Designing a minibinder against L-2-amino-thiazoline-4-carboxylic acid hydrolase

The surface our binder covers is built from helices, with a stretch of mostly hydrophobic side chains bordered by charged ones. It belongs to L-2-amino-thiazoline-4-carboxylic acid hydrolase from a Planctomycetota bacterium, and the sequence shown may be a single domain of that protein. The binder is a helical miniprotein of 81 residues. All structures and binding outcomes here are computer predictions, not measurements.

Target sequence: MSPLKHLERLIATKLPWLAAHGLCLKKHGDLIETLIAGTSEMLKRLQARFGDEVYRITERANFELGQALGERMKREYGLGGTVKDGLTLIQMEIIPFGIQMRVLLETDDEVTFEKTHCPMFDAFRRQGVDYCDLICMSAARGALATLSPSLRLDLTRRPGEGHYCQKRLHRVLSA

Starting binder: MEELSEEDEEMMEEILKNPNSIFGISQLIKVFLELVDNGEMSEEEVFKFLKIFFYLFFGHKDFKESDYEFLKKLIRRALRR

A model of the two together, with the target as the first chain:
């Protein structure tokens, strides 16, 4: 039994609620990967025909979607404007997409985290594109903006061969 | 004829029954790309579709009646071919 299967078995026996979400997320991840591959092919073809305005519209649409999701999560979970609240929002937002992450560093003012499994990027890579900025970062930034204008999300390592993205969530001083 | 056949009306209804389902999203991509490939979409319509598509794809609850009517217009256009 692989180490991952052993861990899944342990989670299933020790943390039933988390195990159920993990199994759901894996199935949703496979499904999301399929839909994102189709979406990526559509965006490639549209950009080739109509130019980079396709990408600007996509980025804006995902930012607005992120705002709507963030407003809902803010109300439902009572999130404030701290870095910890922003991390909570991100952790909740990625569950439906089957994305897994781990925290690398956390302080009161910043958190660095990386994706350990990302069906979004697996689909992007299969289609020969990197839409992490247009879709993933834009949606996350839209959601974080609902918590505080001072929260910033940086893509500190792009996903690539053998690894997924790394991000930094932090507060900035107001201008 | 401007009217859709009974078969085509059923297909449109099935697509729009759950437009954010895998079937619905897949059919909307198919409809949209067919129209684009045949030059039957203006640039403004393409951009409007993209905005609606991401809201549908991610299950956004602010799907407006005007968005639904726009999707029906596109589906009818594709089915009349």
């Amino acid at each position: 039994m692989s180490p991952l299967k052993h861990l899944e078995r342990l989670i299933a026996t020790k943390l039933p609620w988390l195990a159920a979400h993990g199994l759901c997320l894996k199935k949703h991840g496979d499904l999301i990967e399929t839909l994102i591959a189709g979406t990526s092919e559509m965006l490639k073809r549209l950009q080739a025909r109509f130019g980079d305005e396709v990408y600007r519209i996509t980025e804006r649409a995902n930012f607005e979607l992120g705002q709507a999701l963030g407003e809902r999560m803010k109300r439902e979970y009572g999130l404030g404007g701290t870095v910890k609240d922003g991390l909570t929002l991100i952790q909740m937002e990625i569950i439906p997409f089957g994305i897994q992450m781990r925290v690398l560093l956390e302080t009161d003012d910043e958190v660095t985290f990386e994706k350990t499994h990302c069906p979004m990027f697996d689909a992007f890579r299969r289609q020969g594109v990197d839409y992490c900025d247009l879709i993933c970062m834009s949606a996350a930034r839209g959601a974080l903006a609902t918590l505080s204008p001072s929260l910033r999300l940086d893509l500190t390592r792009r996903p690539g061969e053998g690894h997924y993205c790394q991000k930094r969530l932090h507060r900035v001083l107001s201008a | 004829m401007e009217e859709l056949s009974e078969e085509d009306e059923e297909m449109m209804e099935e697509i729009l029954k759950n437009p954010n389902s895998i079937f619905g999203i897949s059919q909307l991509i198919k409809v949209f790309l067919e129209l684009v490939d045949n030059g039957e979409m203006s640039e403004e319509e393409v951009f409007k579709f993209l905005k609606i598509f991401f809201y549908l794809f991610f299950g956004h609850k602010d799907f407006k009646e005007s968005d639904y009517e726009f999707l029906k217009k596109l589906i009818r256009r594709a089915l009349r071919r």

At the start, the binder's helix 2 lies along target residues L31, L35, M42, R45, L46 and R49. Its helix 3 covers a neighbouring strip that includes target T39, F50, V54 and I57, and the following loop reaches target L65 and F97. Each round edits the template, meaning the best design so far, and is compared with it. Edits always refer to binder residues.

Round 1. S26->L is predicted to bind far more weakly. The serine, in helix 2, only grazes target L35, and with leucine there the binder cannot be placed with confidence. A hydrophobic side chain might seem a natural partner for L35, but the likely reading is that the helix sits too close to the target here to fit a larger, branched residue. The template keeps its serine.

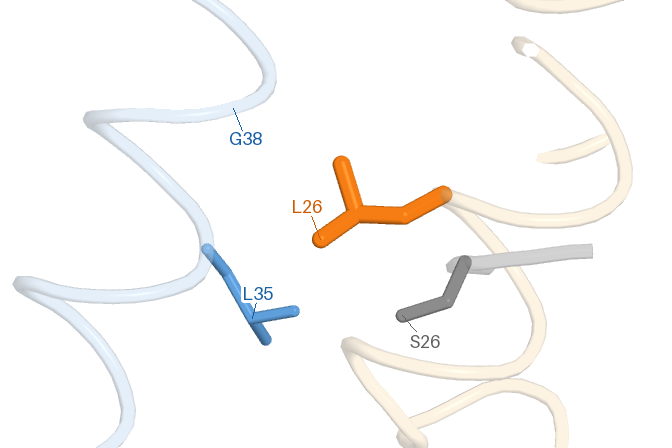
S26->L laid onto the template's pose near target L35 and G38, with the old side chain in gray, the new one in orange and target residues in blue. The close-ups each come from a single predicted structure, whose polar contacts are dashed; the text follows the consensus of the predictions, so the two can differ.

Round 2. With I29->M + L50->Y, predicted affinity decreases sharply. In the template, I29 of helix 2 rests against target M42, and L50 of helix 3 against target L46. The variant has no reliable docked position. Tyrosine may bring too much bulk and an unwelcome hydroxyl into a greasy patch, and methionine is more flexible than isoleucine, but we cannot separate the two effects. Neither edit is kept.

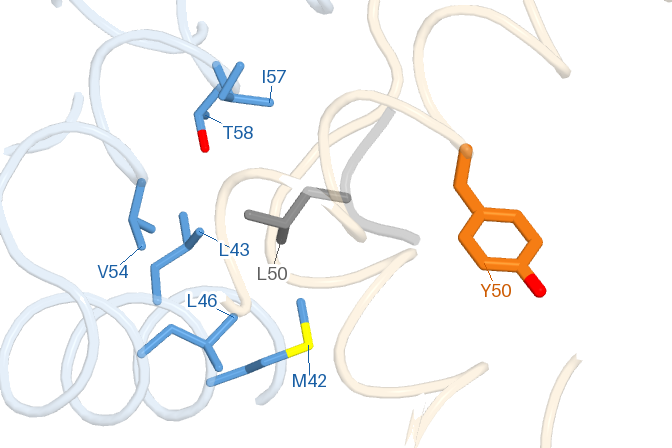
L50->Y laid onto the template's pose among target M42, L43, L46, V54, I57 and T58.

Round 3. A78->Q makes predicted binding much weaker. This alanine lies in helix 4 and has no lasting contact with the target, yet the variant's placement becomes uncertain. The contacts do not explain this. One possibility is that a small residue here helps the binder's own helices fit together. Alanine stays.

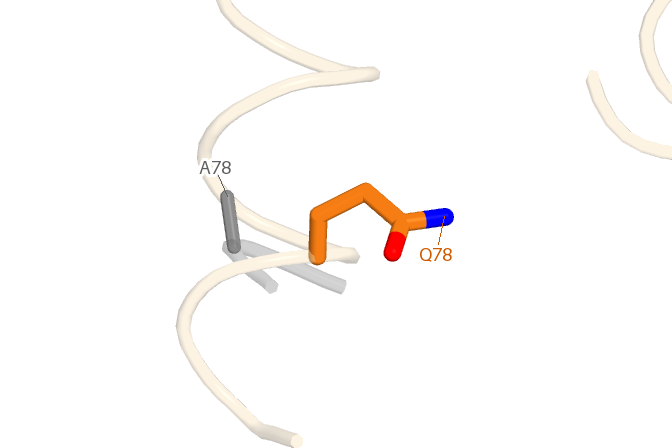
A78->Q laid onto the template's pose, with no target residue near enough to draw.

Round 4. D37->S is predicted to bind more weakly. The aspartate in helix 2 forms a salt bridge with target R45, and the serine variant gives no dependable model of the complex. Serine is shorter and uncharged, so it cannot make that bridge, which plausibly accounts for the loss. The edit is dropped.

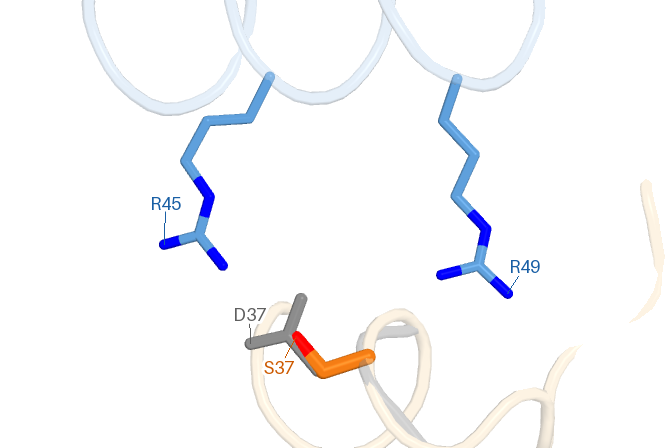
D37->S laid onto the template's pose beside target R45 and R49.

Round 5. For V36->D, predicted affinity decreases. This helix 2 valine nestles against target L46, R49 and F50, while its backbone accepts a hydrogen bond from R49. With aspartate, the binding geometry is unclear. A nearby arginine may look inviting for an acid, but burying a charge against leucine and phenylalanine probably costs more than any pairing returns. We keep the valine.

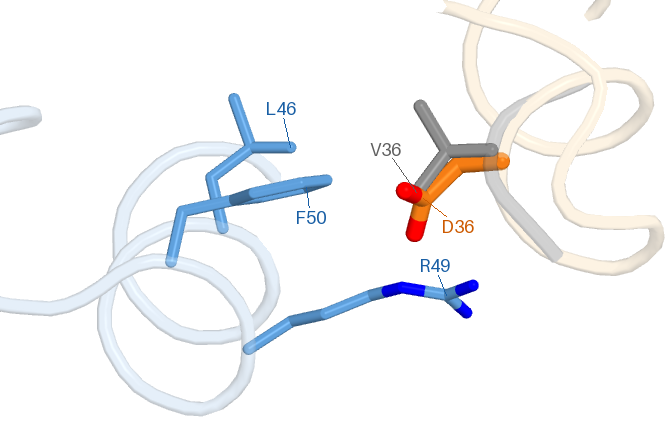
V36->D laid onto the template's pose next to target L46, R49 and F50.

Round 6. Predicted binding is weaker with D37->E. Glutamate retains the charge that aspartate uses to pair with target R45, but the variant has no well-defined position on the target. Taken with round 4, this suggests that the site needs both a negative charge and the right reach, and that one extra methylene spoils the fit. Aspartate remains.

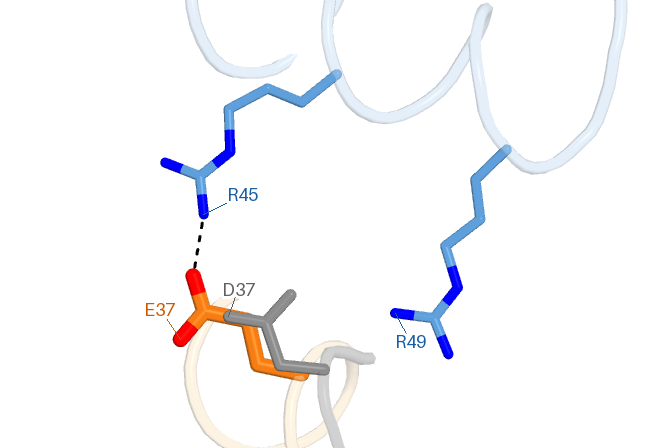
D37->E shown with target R45 and R49.

Round 7. K51->P is predicted to bind much more weakly. The lysine makes only glancing contact with target A61, and the proline variant cannot be docked with any certainty. Position 51 is in the middle of helix 3, where proline removes a backbone hydrogen bond and tends to cause a kink. That would probably displace important neighbours such as binder L50 and F54. The template is unchanged.

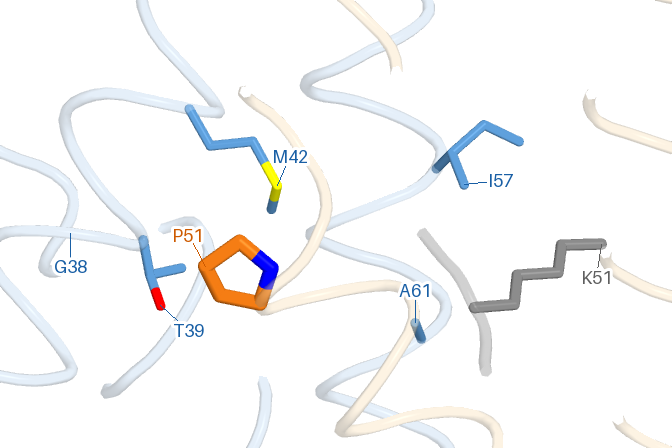
K51->P laid onto the template's pose near target G38, T39, M42, I57 and A61.

Round 8. G39->E leaves predicted affinity about the same. The glycine, in the loop between helices 2 and 3, just brushes target R49, and the glutamate does no more than that. Elsewhere, binder E43 comes to lie against target F50, with no evident benefit. Placing an acid near an arginine does not guarantee a salt bridge. The edit is not carried forward.

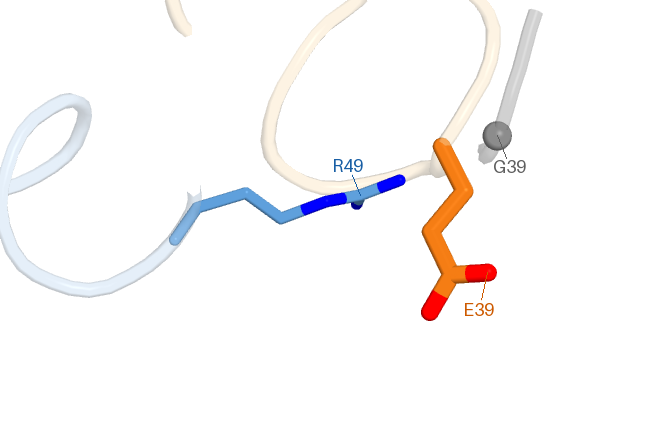
G39->E shown with target R49.

Round 9. F32->L is predicted to bind more tightly. Both side chains sit in helix 2 against the same target residues, M42 and L46. Binder E43 again picks up target F50, but that contact brought no gain in round 8. The contacts therefore leave the improvement largely unexplained, though the smaller, aliphatic leucine may fit between the helices more comfortably than a rigid ring. This variant becomes the template.

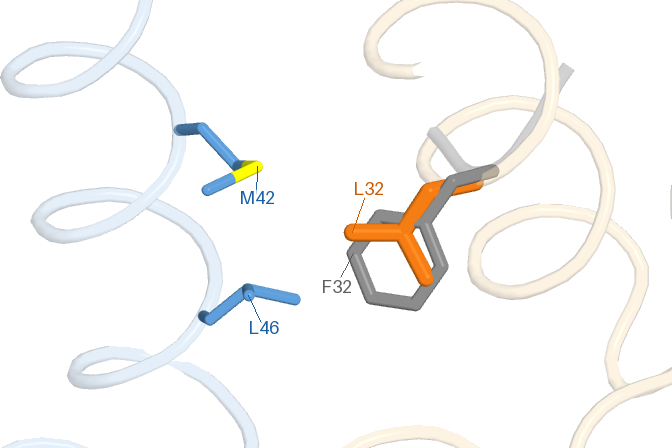
F32->L shown with target M42 and L46.

Round 10. With I25->L + F53->Y, predicted binding is far weaker. In the template, I25 of helix 2 leans on target L35, and F53 of helix 3 on target T39 and M42. The variant's place on the target is left in doubt. Both edits look conservative, but one moves a branch point and the other adds a hydroxyl, and close packing can be sensitive to either. We cannot tell which matters, and both are discarded.

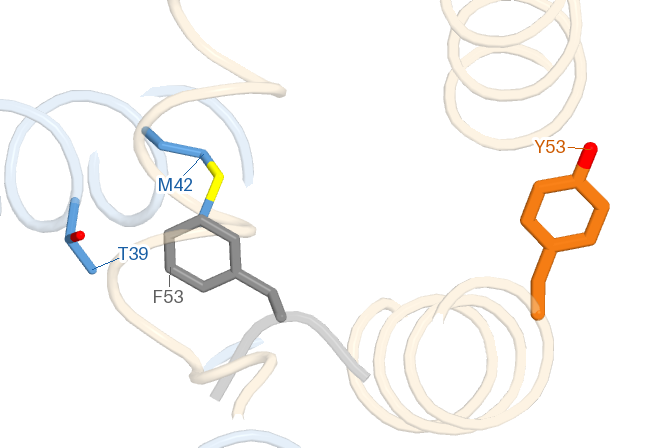
F53->Y laid onto the template's pose beside target T39 and M42.

Round 11. H60->D causes a large decrease in predicted affinity. In this template the histidine, in the loop after helix 3, lies against target L65 and L69. No trustworthy arrangement emerges for the aspartate variant. With the loop positioned this way, a short, charged side chain is probably a poor substitute for a ring next to two leucines. The edit is set aside.

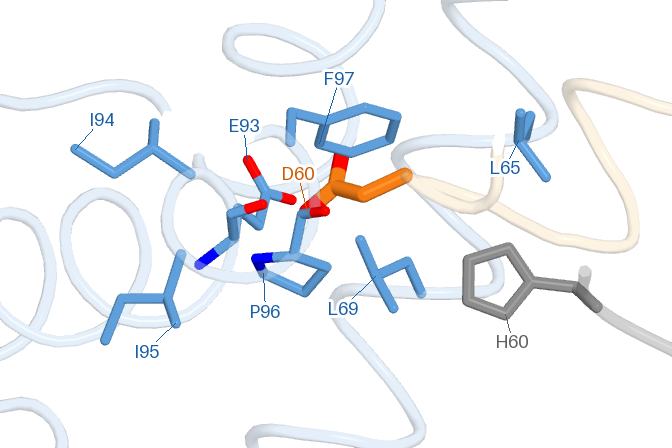
H60->D laid onto the template's pose near target L65, L69 and E93 through F97.

Round 12. Predicted binding is stronger with F58->D. The phenylalanine, in the same loop, rests on target L65 and F97. Aspartate keeps the L65 contact, gives up F97 and forms a salt bridge with target R72. Binder H60 also moves from target L65 and L69 onto R72, and binder F47 loses touch with target V54. The new charge pair appears to outweigh the lost hydrophobic packing. D58 joins L32 in the template.

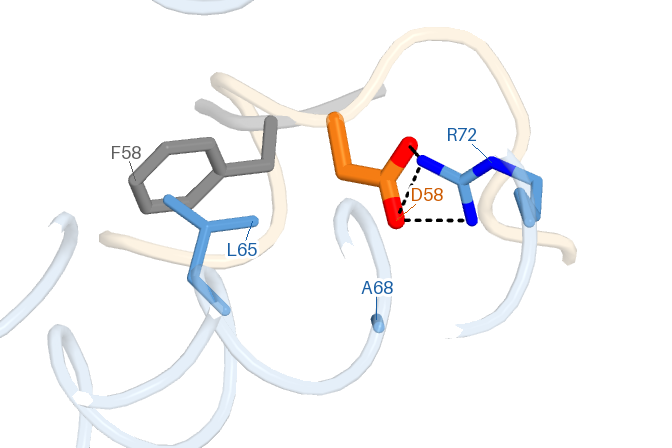
F58->D shown with target L65, A68 and R72, the old binder laid onto the new pose.

Round 13. I22->P + H60->E is predicted to bind more tightly. In helix 2, I22 touches target L31, whereas proline touches both L31 and L35. Glutamate at 60 stays against target R72, as histidine did, and adds a salt bridge to it. Binder F49 also gains contact with target M42, and binder D58 with target L69.

Either edit, or both, could be responsible. Proline is usually easier to accommodate near the start of a helix, as here, than in the middle, as in round 7. The contrast with round 11 may reflect glutamate's longer reach, or the fact that position 60 now faces an arginine instead of leucines. Both edits enter the template.

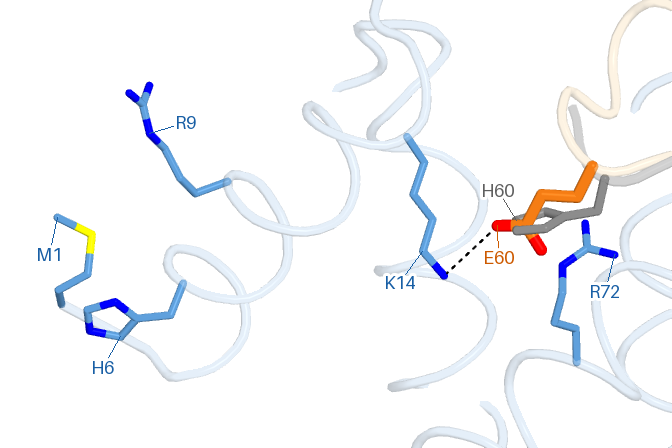
H60->E shown with target R72 and the nearby M1, H6, R9 and K14.

Round 14. With F47->I, predicted binding is essentially unchanged. The phenylalanine of helix 3 spans target E53, V54 and I57 in this template, while isoleucine reaches only I57. Binder L50 also loses target V54, and binder K51 loses target I57. These contacts seem to contribute little, or their loss is offset in some way we cannot see. With no gain, the template retains phenylalanine.

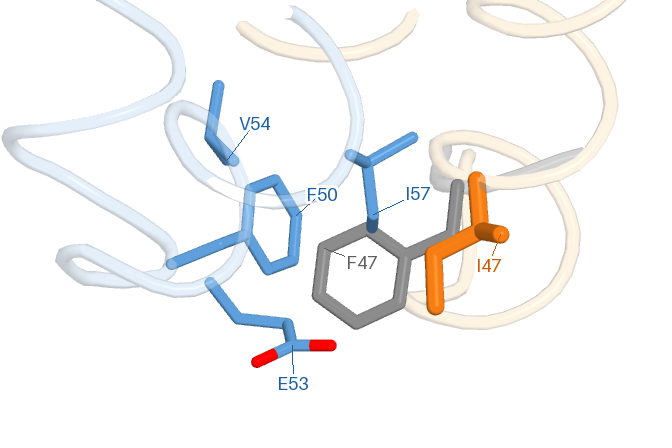
F47->I shown with target F50, E53, V54 and I57.

Round 15. For Y55->L + A78->Q, predicted affinity decreases greatly. The tyrosine in helix 3 lies on target L65 and hydrogen bonds to the backbone of target E64. Leucine holds no stable contact, and position 78 stays clear of the target with either residue. The binder shifts, separating its V36 from target L46 and its L50 from target I57. Losing the tyrosine could matter, but A78->Q alone produces a large drop in round 3, so we cannot pin this one on Y55->L. Neither edit is kept.

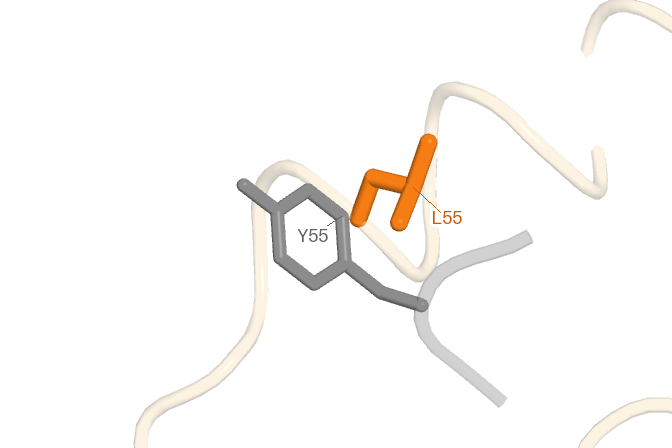
Y55->L with the old binder laid onto the new pose, where no target residue is close enough to draw.

The best design overall is the template from round 13, carrying I22->P + F32->L + F58->D + H60->E. It is predicted to bind far more tightly than the starting binder, and its interface is modelled with confidence.

Final binder: MEELSEEDEEMMEEILKNPNSPFGISQLIKVLLELVDNGEMSEEEVFKFLKIFFYLFDGEKDFKESDYEFLKKLIRRALRR

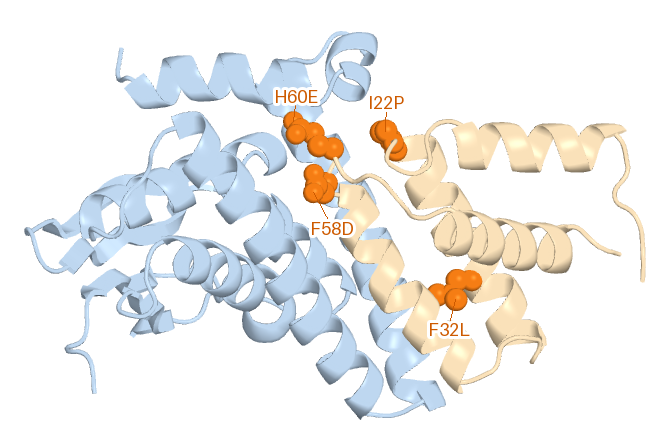
The whole final complex, with the target in pale blue, the binder in pale orange and the side chains that differ from the start as orange spheres.

For this target, the predictions favor a closely fitted hydrophobic centre. In helix 2, binder P22 and I25 cover target L35, and binder I29, L32, L33 and V36 cover the patch around target M42 and L46. Leucine is preferred to phenylalanine at 32. Helix 3 adds nonpolar packing through binder V46, F49, L50, F53, F54 and F57, while Y55 supplies a ring and a hydrogen bond. Position 47 accepts either phenylalanine or isoleucine. Several of these residues are never edited alone, so their individual importance remains open.

At the edges, the predictions favor acids that reach the target's arginines: aspartate specifically at binder 37 for target R45, and aspartate at 58 for target R72. Glutamate at 60 also pairs with R72, though it is tested only together with P22.

The predictions argue against leucine in place of the small serine at 26, an acid at 36, aspartate at 60 while that position faces leucines, and proline in the middle of helix 3. They also favor leaving A78 alone, even though it lies away from the target.